The binder covers a patch of strands and loops where alanines, prolines, glycines and a phenylalanine lie among aspartates and asparagines. This surface belongs to a Rhodobacterales protein annotated as "twin-arginine translocation pathway signal", and the sequence here may be one domain of it.

The target: MTVSWVGQQAFGMALGATLLCANPVSAFVTAPCGPEFSPLTITEPWEESSRTFAEGAIRIFEIFIDPNVASGAALGILHPNAPGSDSYRTCTAIYAGDQFRYFAQAFVADATAVYDASVGLIITVPVAFADGNGPVMLRFAVNQATGVVRLL

The starting design, an 83-residue minibinder: NSFNWADPNLSEAEIAMLIKFVSAMLPKNLQFARRSRDDPEAREEIREAADKLEEGIRHLKERKGVDVTDLEAQLAELREELA

The two are predicted to dock like this:
Amino acid sequence: MTVSWVGQQAFGMALGATLLCANPVSAFVTAPCGPEFSPLTITEPWEESSRTFAEGAIRIFEIFIDPNVASGAALGILHPNAPGSDSYRTCTAIYAGDQFRYFAQAFVADATAVYDASVGLIITVPVAFADGNGPVMLRFAVNQATGVVRLL
Amino acid sequence: NSFNWADPNLSEAEIAMLIKFVSAMLPKNLQFARRSRDDPEAREEIREAADKLEEGIRHLKERKGVDVTDLEAQLAELREELA
Repeated sequence: MTVSWVGQQAFGMALGATLLCANPVSAFVTAPCGPEFSPLTITEPWEESSRTFAEGAIRIFEIFIDPNVASGAALGILHPNAPGSDSYRTCTAIYAGDQFRYFAQAFVADATAVYDASVGLIITVPVAFADGNGPVMLRFAVNQATGVVRLL
Repeated sequence: NSFNWADPNLSEAEIAMLIKFVSAMLPKNLQFARRSRDDPEAREEIREAADKLEEGIRHLKERKGVDVTDLEAQLAELREELA
């Protein structure tokens, strides 16, 4: 019998760990855009699901992979690549959480941006989850000099 | 990073975003409820979402100049499907 947790129940577990188990929170994740990011999956109408920043150097857009489910959305970001790369532009994806789970909607037309000299362009996008939670403000920074997208 | 629905200092743009959120989520949940008629666990999750959306509508209804009539009708349709 090994007791390593003060005042916690077994799986129940420790405090913070128990809270994590009781609330499977989606933490947004970044990844390179997968093949599902294509003109076929960009949410219609494109003028509402796509926005540009930095005079067109940065574009964000929503995809929706299956209109018959509640959660099929992800966010794509076209942005300058790292210096020395073979291509000028690259695509970074933002998903709802582990295993690249999708959210219900990104409200791209309502996105806002502010420039911070120490971080880059900070973009904020309202996101909805099918469970009625939200809207949640997805915040990330695009550093055009390094080609890095960072979740904030 | 979530909105505080009861915040008296929400801007008109923030309130419009909350209206857009409820307007988008009610039809999505209705379609999911119709496709999940044989799935009691899924329907319970949808019922929980409906409860949260209903609370959101109540907050919007308290705002000056916000007409929630269409949202309330959509919620009623969802509740009827889940019944």

Every structure and every gain or loss of binding below is computed, not measured. Each step makes its substitutions in the running best, the top binder design so far, and only improvements carry forward.

## Step 1: Phe21

With tryptophan in place of Phe21, predicted binding worsens. From the binder's first helix, phenylalanine rests against target Ala128 and the loop from Asn133 to Pro135. Tryptophan keeps those partners and adds target Phe107 and Gly132, so lost contacts are not the explanation. The larger ring may fit less comfortably.

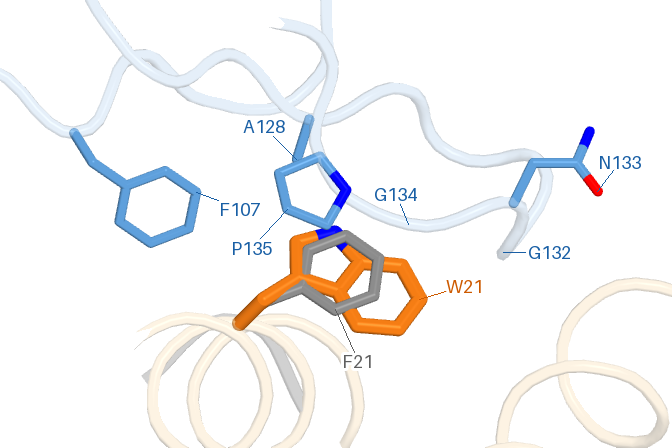
Tryptophan (orange) in place of Phe21 (gray), with target Phe107, Ala128 and Gly132 to Pro135 in blue. Each close-up shows one of several predicted models, with close polar atoms joined by dashes; a bond that most other predictions lack is treated as absent in the text.

## Step 2: Lys20 and Met25

Arginine in place of Lys20, and isoleucine in place of Met25: modelled binding holds about steady. Arginine preserves the salt bridge to target Asp110, suggesting that either positive side chain serves. Position 25 trades target Ala104 for Ala130 while keeping Ala128, and the binder shifts. Neither substitution is kept.

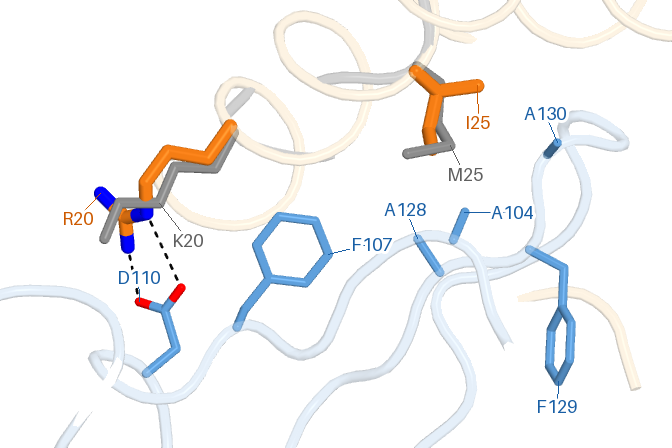
Arginine and isoleucine in place of Lys20 and Met25, near target Asp110, Ala128 and Ala130, with the old binder overlaid on the new pose.

## Step 3: Phe3 and Met25

Given glutamate in place of Phe3 and phenylalanine in place of Met25, the design is predicted to bind more weakly. Glutamate gives up the nonpolar contacts with target Pro135 and Met137. The binder docks differently, and position 25 leaves target Ala104 and Ala128 for Pro67. Either substitution could be responsible.

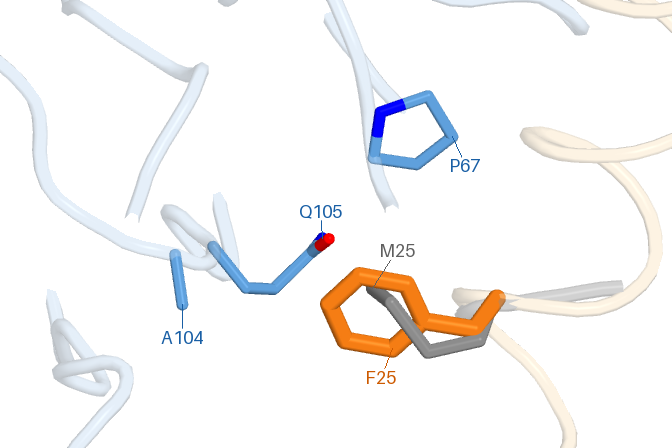
Phenylalanine in place of Met25, with target Pro67, Ala104 and Gln105, and the old binder overlaid on the new pose.

## Step 4: Ser2

If the binder takes arginine in place of Ser2, it is expected to bind more strongly. Serine, in the N-terminal loop, only grazes target Pro135 and Val136. Arginine reaches target Asp131 for a salt bridge, lies against Asn133 and Val136, and hydrogen-bonds to the Gly134 backbone.

Nearby, binder Phe3 gains a backbone hydrogen bond to target Pro135, and binder Trp5 meets target Gly134. The long, charged side chain seems to fasten the two loops together. Arg2 joins the running best.

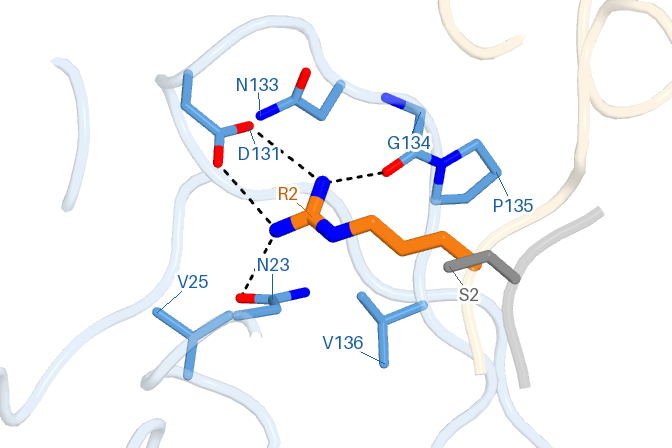
Arginine in place of Ser2, with target Asp131 and Asn133 to Val136.

## Step 5: Phe32

Tyrosine in place of Phe32 makes what is predicted to be a far poorer binder. The ring moves from target Ala70 to Phe64 and Pro67, the pose shifts, and binder Asn1 loses its backbone hydrogen bond to target Met137. The added hydroxyl may be hard to accommodate where phenylalanine sits.

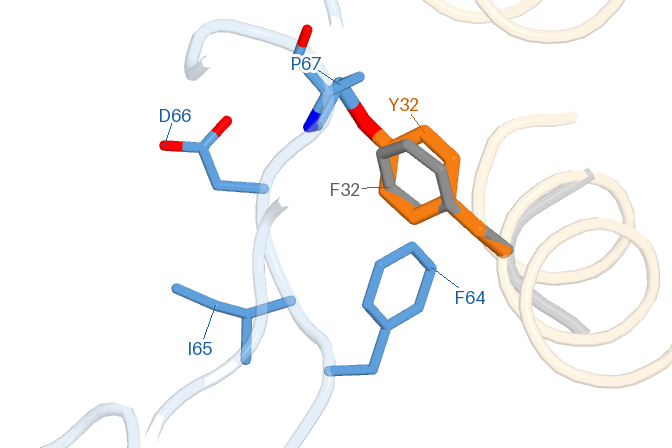
Tyrosine in place of Phe32, with target Phe64 to Pro67, and the old binder overlaid on the new pose.

## Step 6: Lys52

Between the running best and a variant with leucine in place of Lys52, the prediction strongly favors the running best. From the second helix, lysine touches target Gly132 and Asn133 and hydrogen-bonds to the latter. Leucine, shorter and nonpolar, keeps only Gly132. Binder Phe3 also loses its backbone bond and Trp5 its contact, hinting that neighboring grips on this target loop support one another.

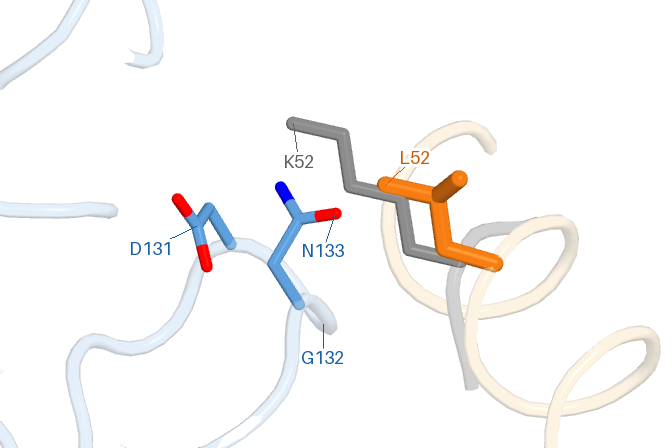
Leucine in place of Lys52, with target Asp131, Gly132 and Asn133.

## Step 7: Met17 and Glu48

With leucine in place of Met17 and arginine in place of Glu48, computed binding roughly holds. Leucine keeps target Asp110 and Pro126 and swaps Phe107 for Pro135, plausibly an even nonpolar trade. Neither side chain at binder position 48 makes lasting contact with the target. The running best is unchanged.

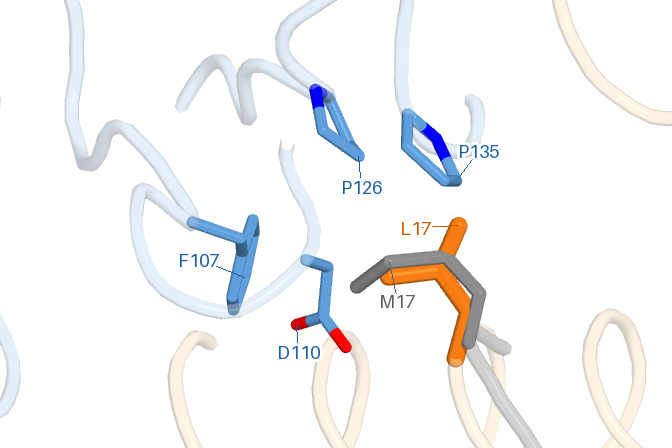
Leucine in place of Met17, with target Phe107, Asp110, Pro126 and Pro135.

## Step 8: Arg2

Asparagine in place of Arg2: predicted binding deteriorates sharply. The short, neutral side chain merely brushes the target, losing the salt bridge to its Asp131 and the hydrogen bond to its Gly134. The pose shifts, and binder Asn1 and Phe3 lose their backbone hydrogen bonds, consistent with arginine anchoring the N-terminus.

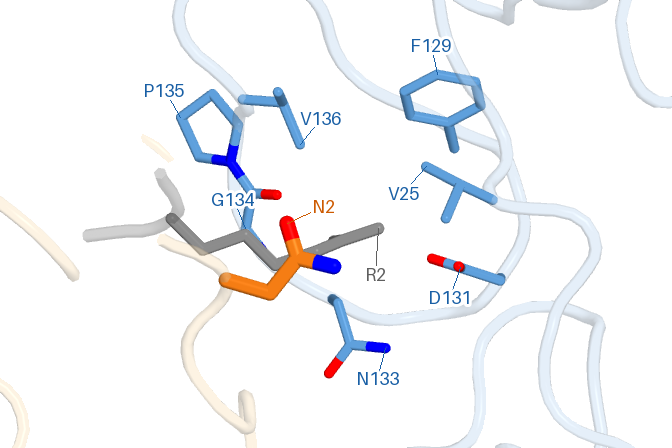
Asparagine in place of Arg2, with target Asp131 and Asn133 to Val136.

## Step 9: Arg2 and Met17

Given lysine in place of Arg2 and isoleucine in place of Met17, the design binds more weakly in the model. Lysine is still positive but retains only target Val136, so arginine's reach and hydrogen bonding may matter beyond its charge. Isoleucine may share the blame, since it drops target Phe107 and Asp110 while picking up Pro135.

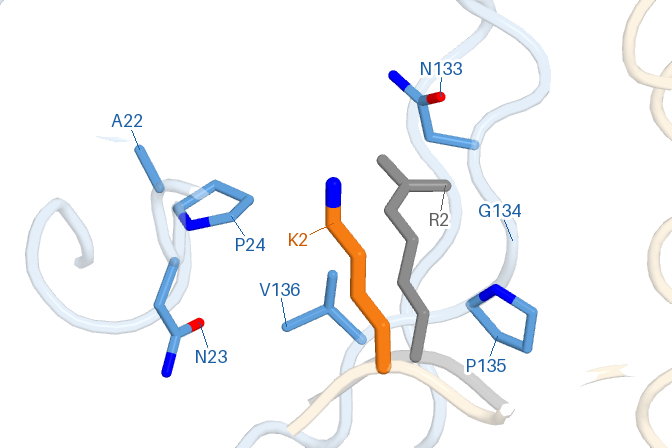
Lysine in place of Arg2, with target Asn133 to Val136.

## Step 10: Ala24 and Ala49

If the binder takes leucine in place of Ala24 and lysine in place of Ala49, it is expected to bind far less strongly. The alanines sit against target Phe107 and Asp131, respectively. Leucine beside a ring and lysine beside an acid sound sensible, but the variant cannot be placed reliably on the target. Crowding at either site is one possible cause.

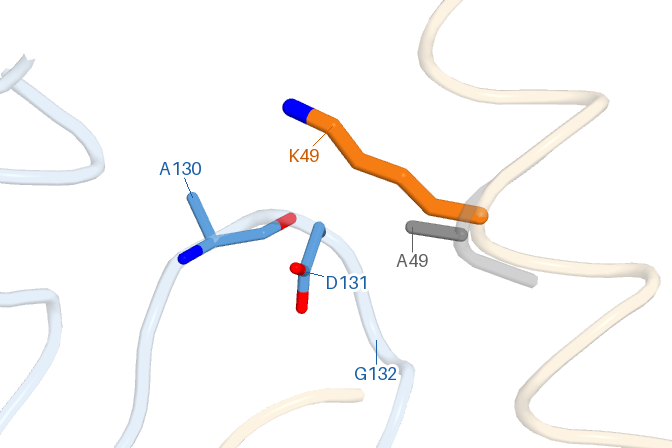
Lysine in place of Ala49, with target Ala130, Asp131 and Gly132.

## Step 11: Phe21 and Ala24

Leucine in place of Phe21, with methionine in place of Ala24, gives a much poorer predicted binder. The pair removes the ring lying on target Ala128, Gly132, Gly134 and Pro135 and adds bulk facing target Phe107. No dependable arrangement of the complex emerges, and the two effects cannot be separated.

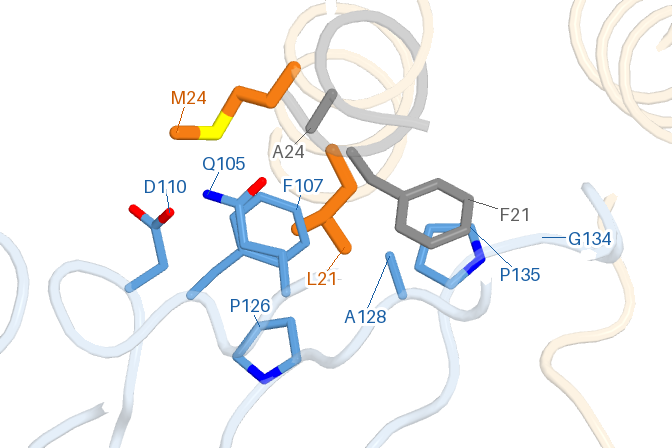
Leucine and methionine in place of Phe21 and Ala24, with target Phe107, Ala128 and Pro135.

## Step 12: Lys28

Between the running best and a variant with tyrosine in place of Lys28, the better modelled binder is the running best. Lysine hydrogen-bonds to the backbone of target Ala104 and leans on Gln105. Tyrosine touches target Ala104 but bonds to the Ala70 backbone instead. That exchange may not repay the losses elsewhere: binder Arg35 stops packing against target Asn68, and binder Lys52 loses its hydrogen bond.

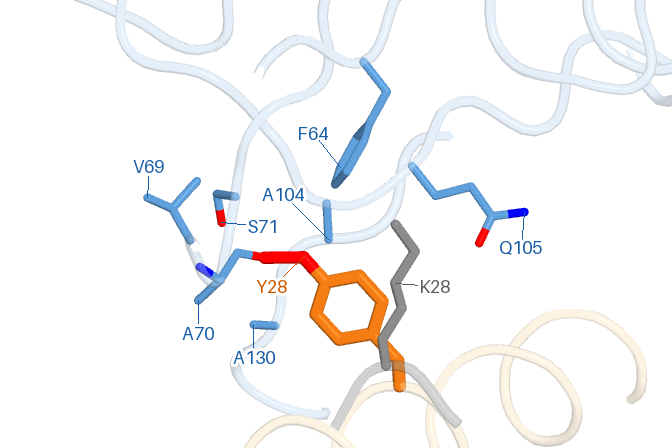
Tyrosine in place of Lys28, with target Ala70, Ala104 and Gln105.

## Step 13: Phe21

With isoleucine in place of Phe21, predicted binding worsens greatly. The variant has no trustworthy placement from which to read contacts, but this time the loss belongs to position 21 alone. A short, branched side chain probably cannot cover the target's glycine-rich loop as a flat ring does.

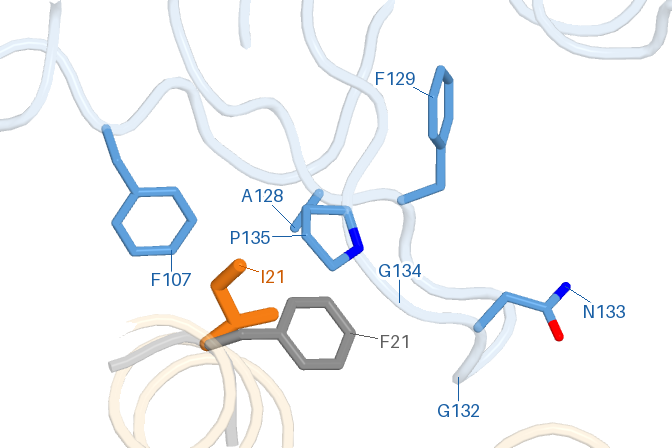
Isoleucine in place of Phe21, with target Ala128 and Gly132 to Pro135.

## Step 14: Phe3

Leucine in place of Phe3: computed binding improves over the running best. Both residues nestle against target Pro135 and Met137, nonpolar partners that suit either, and both make the backbone hydrogen bond to Pro135.

Elsewhere, binder Arg2 gains packing against target Gly134 and binder Met25 against target Gln105, yet the binder's Arg2 salt bridge and Lys52 hydrogen bond disappear. The contacts do not clearly explain the gain. Leu3 carries forward.

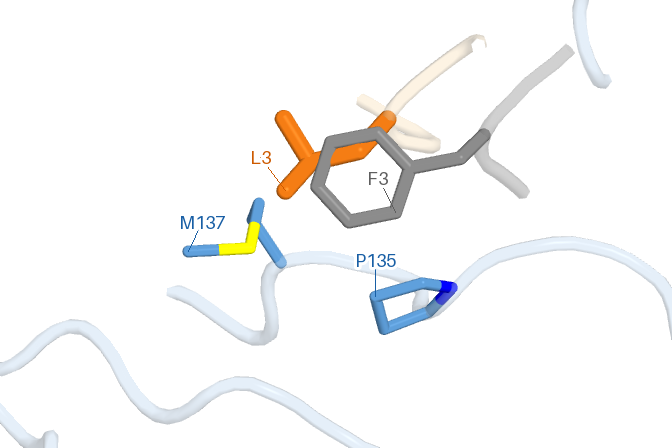
Leucine in place of Phe3, with target Pro135 and Met137.

## Step 15: Lys28

Given glutamate in place of Lys28, the design is predicted to bind more weakly. Lysine can donate a hydrogen bond to the backbone of target Ala104. Negatively charged glutamate cannot, and it finds no other stable partner, which probably accounts for the decline.

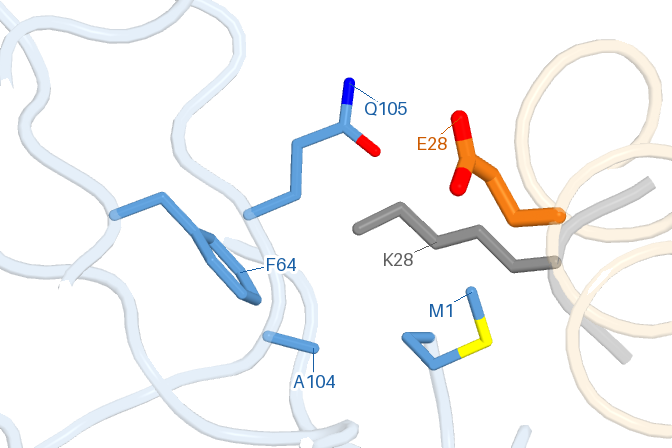
Glutamate in place of Lys28, with target Ala104 and Gln105.

## Step 16: Trp5 and Met25

If the binder takes valine in place of Trp5 and phenylalanine in place of Met25, it is expected to bind much less strongly. Position 5 leaves target Gly134 for target Leu15, while position 25 adds target Phe11 and Ala104. The binder shifts, and although its Arg2 salt bridge returns, its Lys52 and Leu53 come away from target Gly132. A looser hold on that loop may be the cost of either substitution.

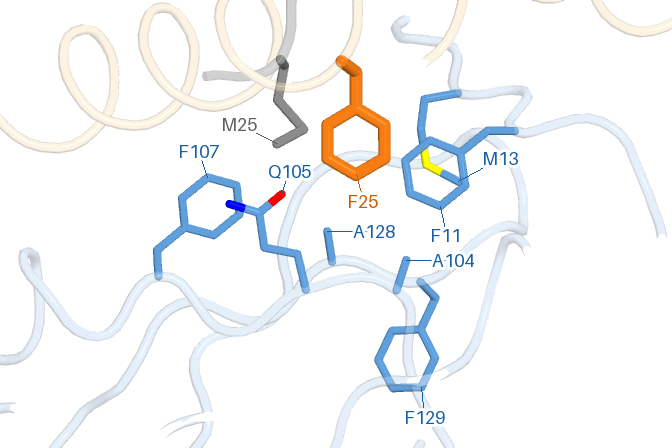
Phenylalanine in place of Met25, with target Phe11, Ala104, Gln105 and Ala128, and the old binder overlaid on the new pose.

## Step 17: Phe21 and Asn29

Tyrosine in place of Phe21, with histidine in place of Asn29, makes a better predicted binder. Tyrosine keeps most of the ring's packing and adds hydrogen bonds to the target backbone at Gly132, Asn133 and Gly134. Glycines leave the backbone accessible, which should suit a hydroxyl.

Where asparagine has no regular partner, histidine rests on target Ala130 and hydrogen-bonds to its backbone. Binder Arg2 also regains its salt bridge, and binder Arg35 bonds to target Asn68. Either substitution could drive the gain, and both are kept.

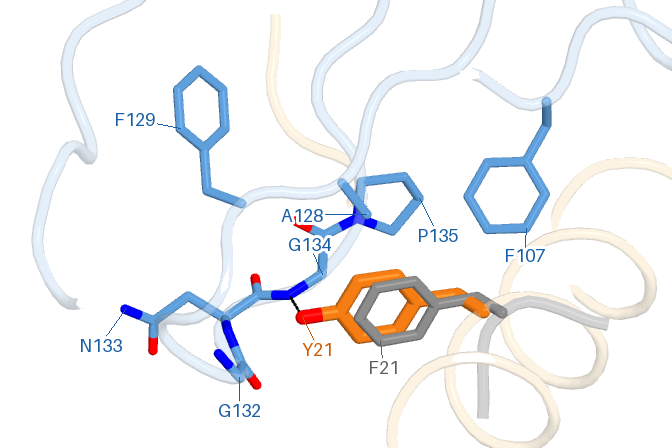
Tyrosine in place of Phe21, with target Phe107, Ala128 and Gly132 to Pro135.

## Step 18: Tyr21 and Glu45

Between the running best and a variant with tryptophan in place of Tyr21 and valine in place of Glu45, the prediction favors the running best. Tryptophan loses tyrosine's hydrogen bonds and its contact with target Ala128. Binder position 45 makes no persistent contact either way, so the ring is the likelier cause, though valine could affect the second helix.

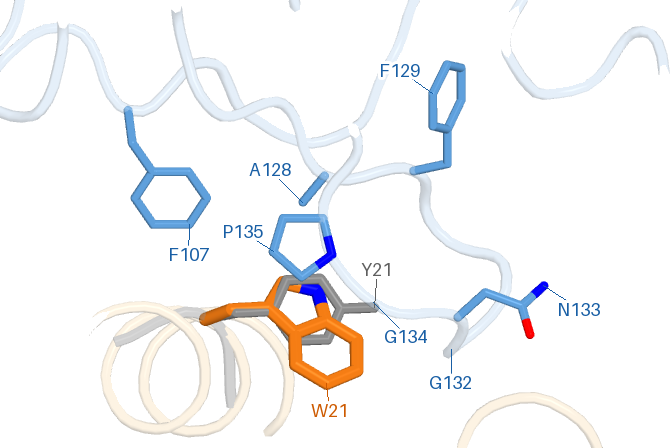
Tryptophan in place of Tyr21, with target Phe107, Ala128 and Gly132 to Pro135.

## What this target wants

The best design overall comes from step 17. It carries Arg2, Leu3, Tyr21 and His29, has a confidently modelled interface, and is predicted to bind far better than the start.

Its sequence: NRLNWADPNLSEAEIAMLIKYVSAMLPKHLQFARRSRDDPEAREEIREAADKLEEGIRHLKERKGVDVTDLEAQLAELREELA

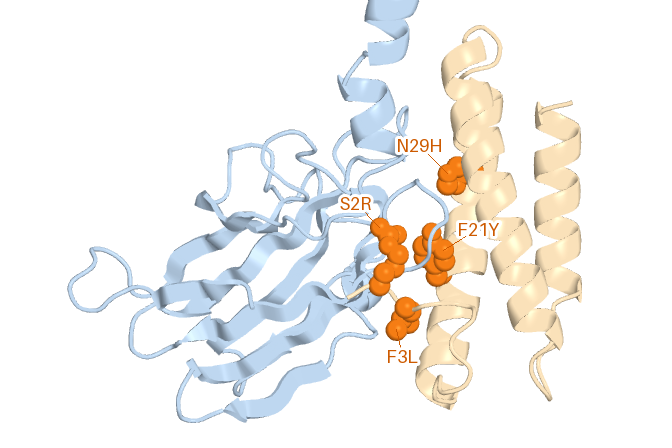
The final complex, with the target pale blue, the binder pale orange and the side chains that differ from the start as orange spheres.

The predictions favor a binder that surrounds the target stretch from Ala130 to Met137. At the binder's N-terminus, that means arginine at position 2, leucine over phenylalanine at 3, and backbone hydrogen bonds from 1 and 3. Position 21 wants a single aromatic ring, with tyrosine doing best when accompanied by histidine at 29.

Around that core, the predictions favor keeping the binder's nonpolar side chains at 17 and 25, a positive charge at 20, lysines at 28 and 52, and phenylalanine at 32. They argue against asparagine at 2, tryptophan or aliphatic residues at 21, glutamate or tyrosine at 28, tyrosine at 32 and leucine at 52. Shrinking binder Trp5, enlarging Ala24 or Ala49, and putting phenylalanine at 25 also look risky, though that evidence comes only from paired substitutions.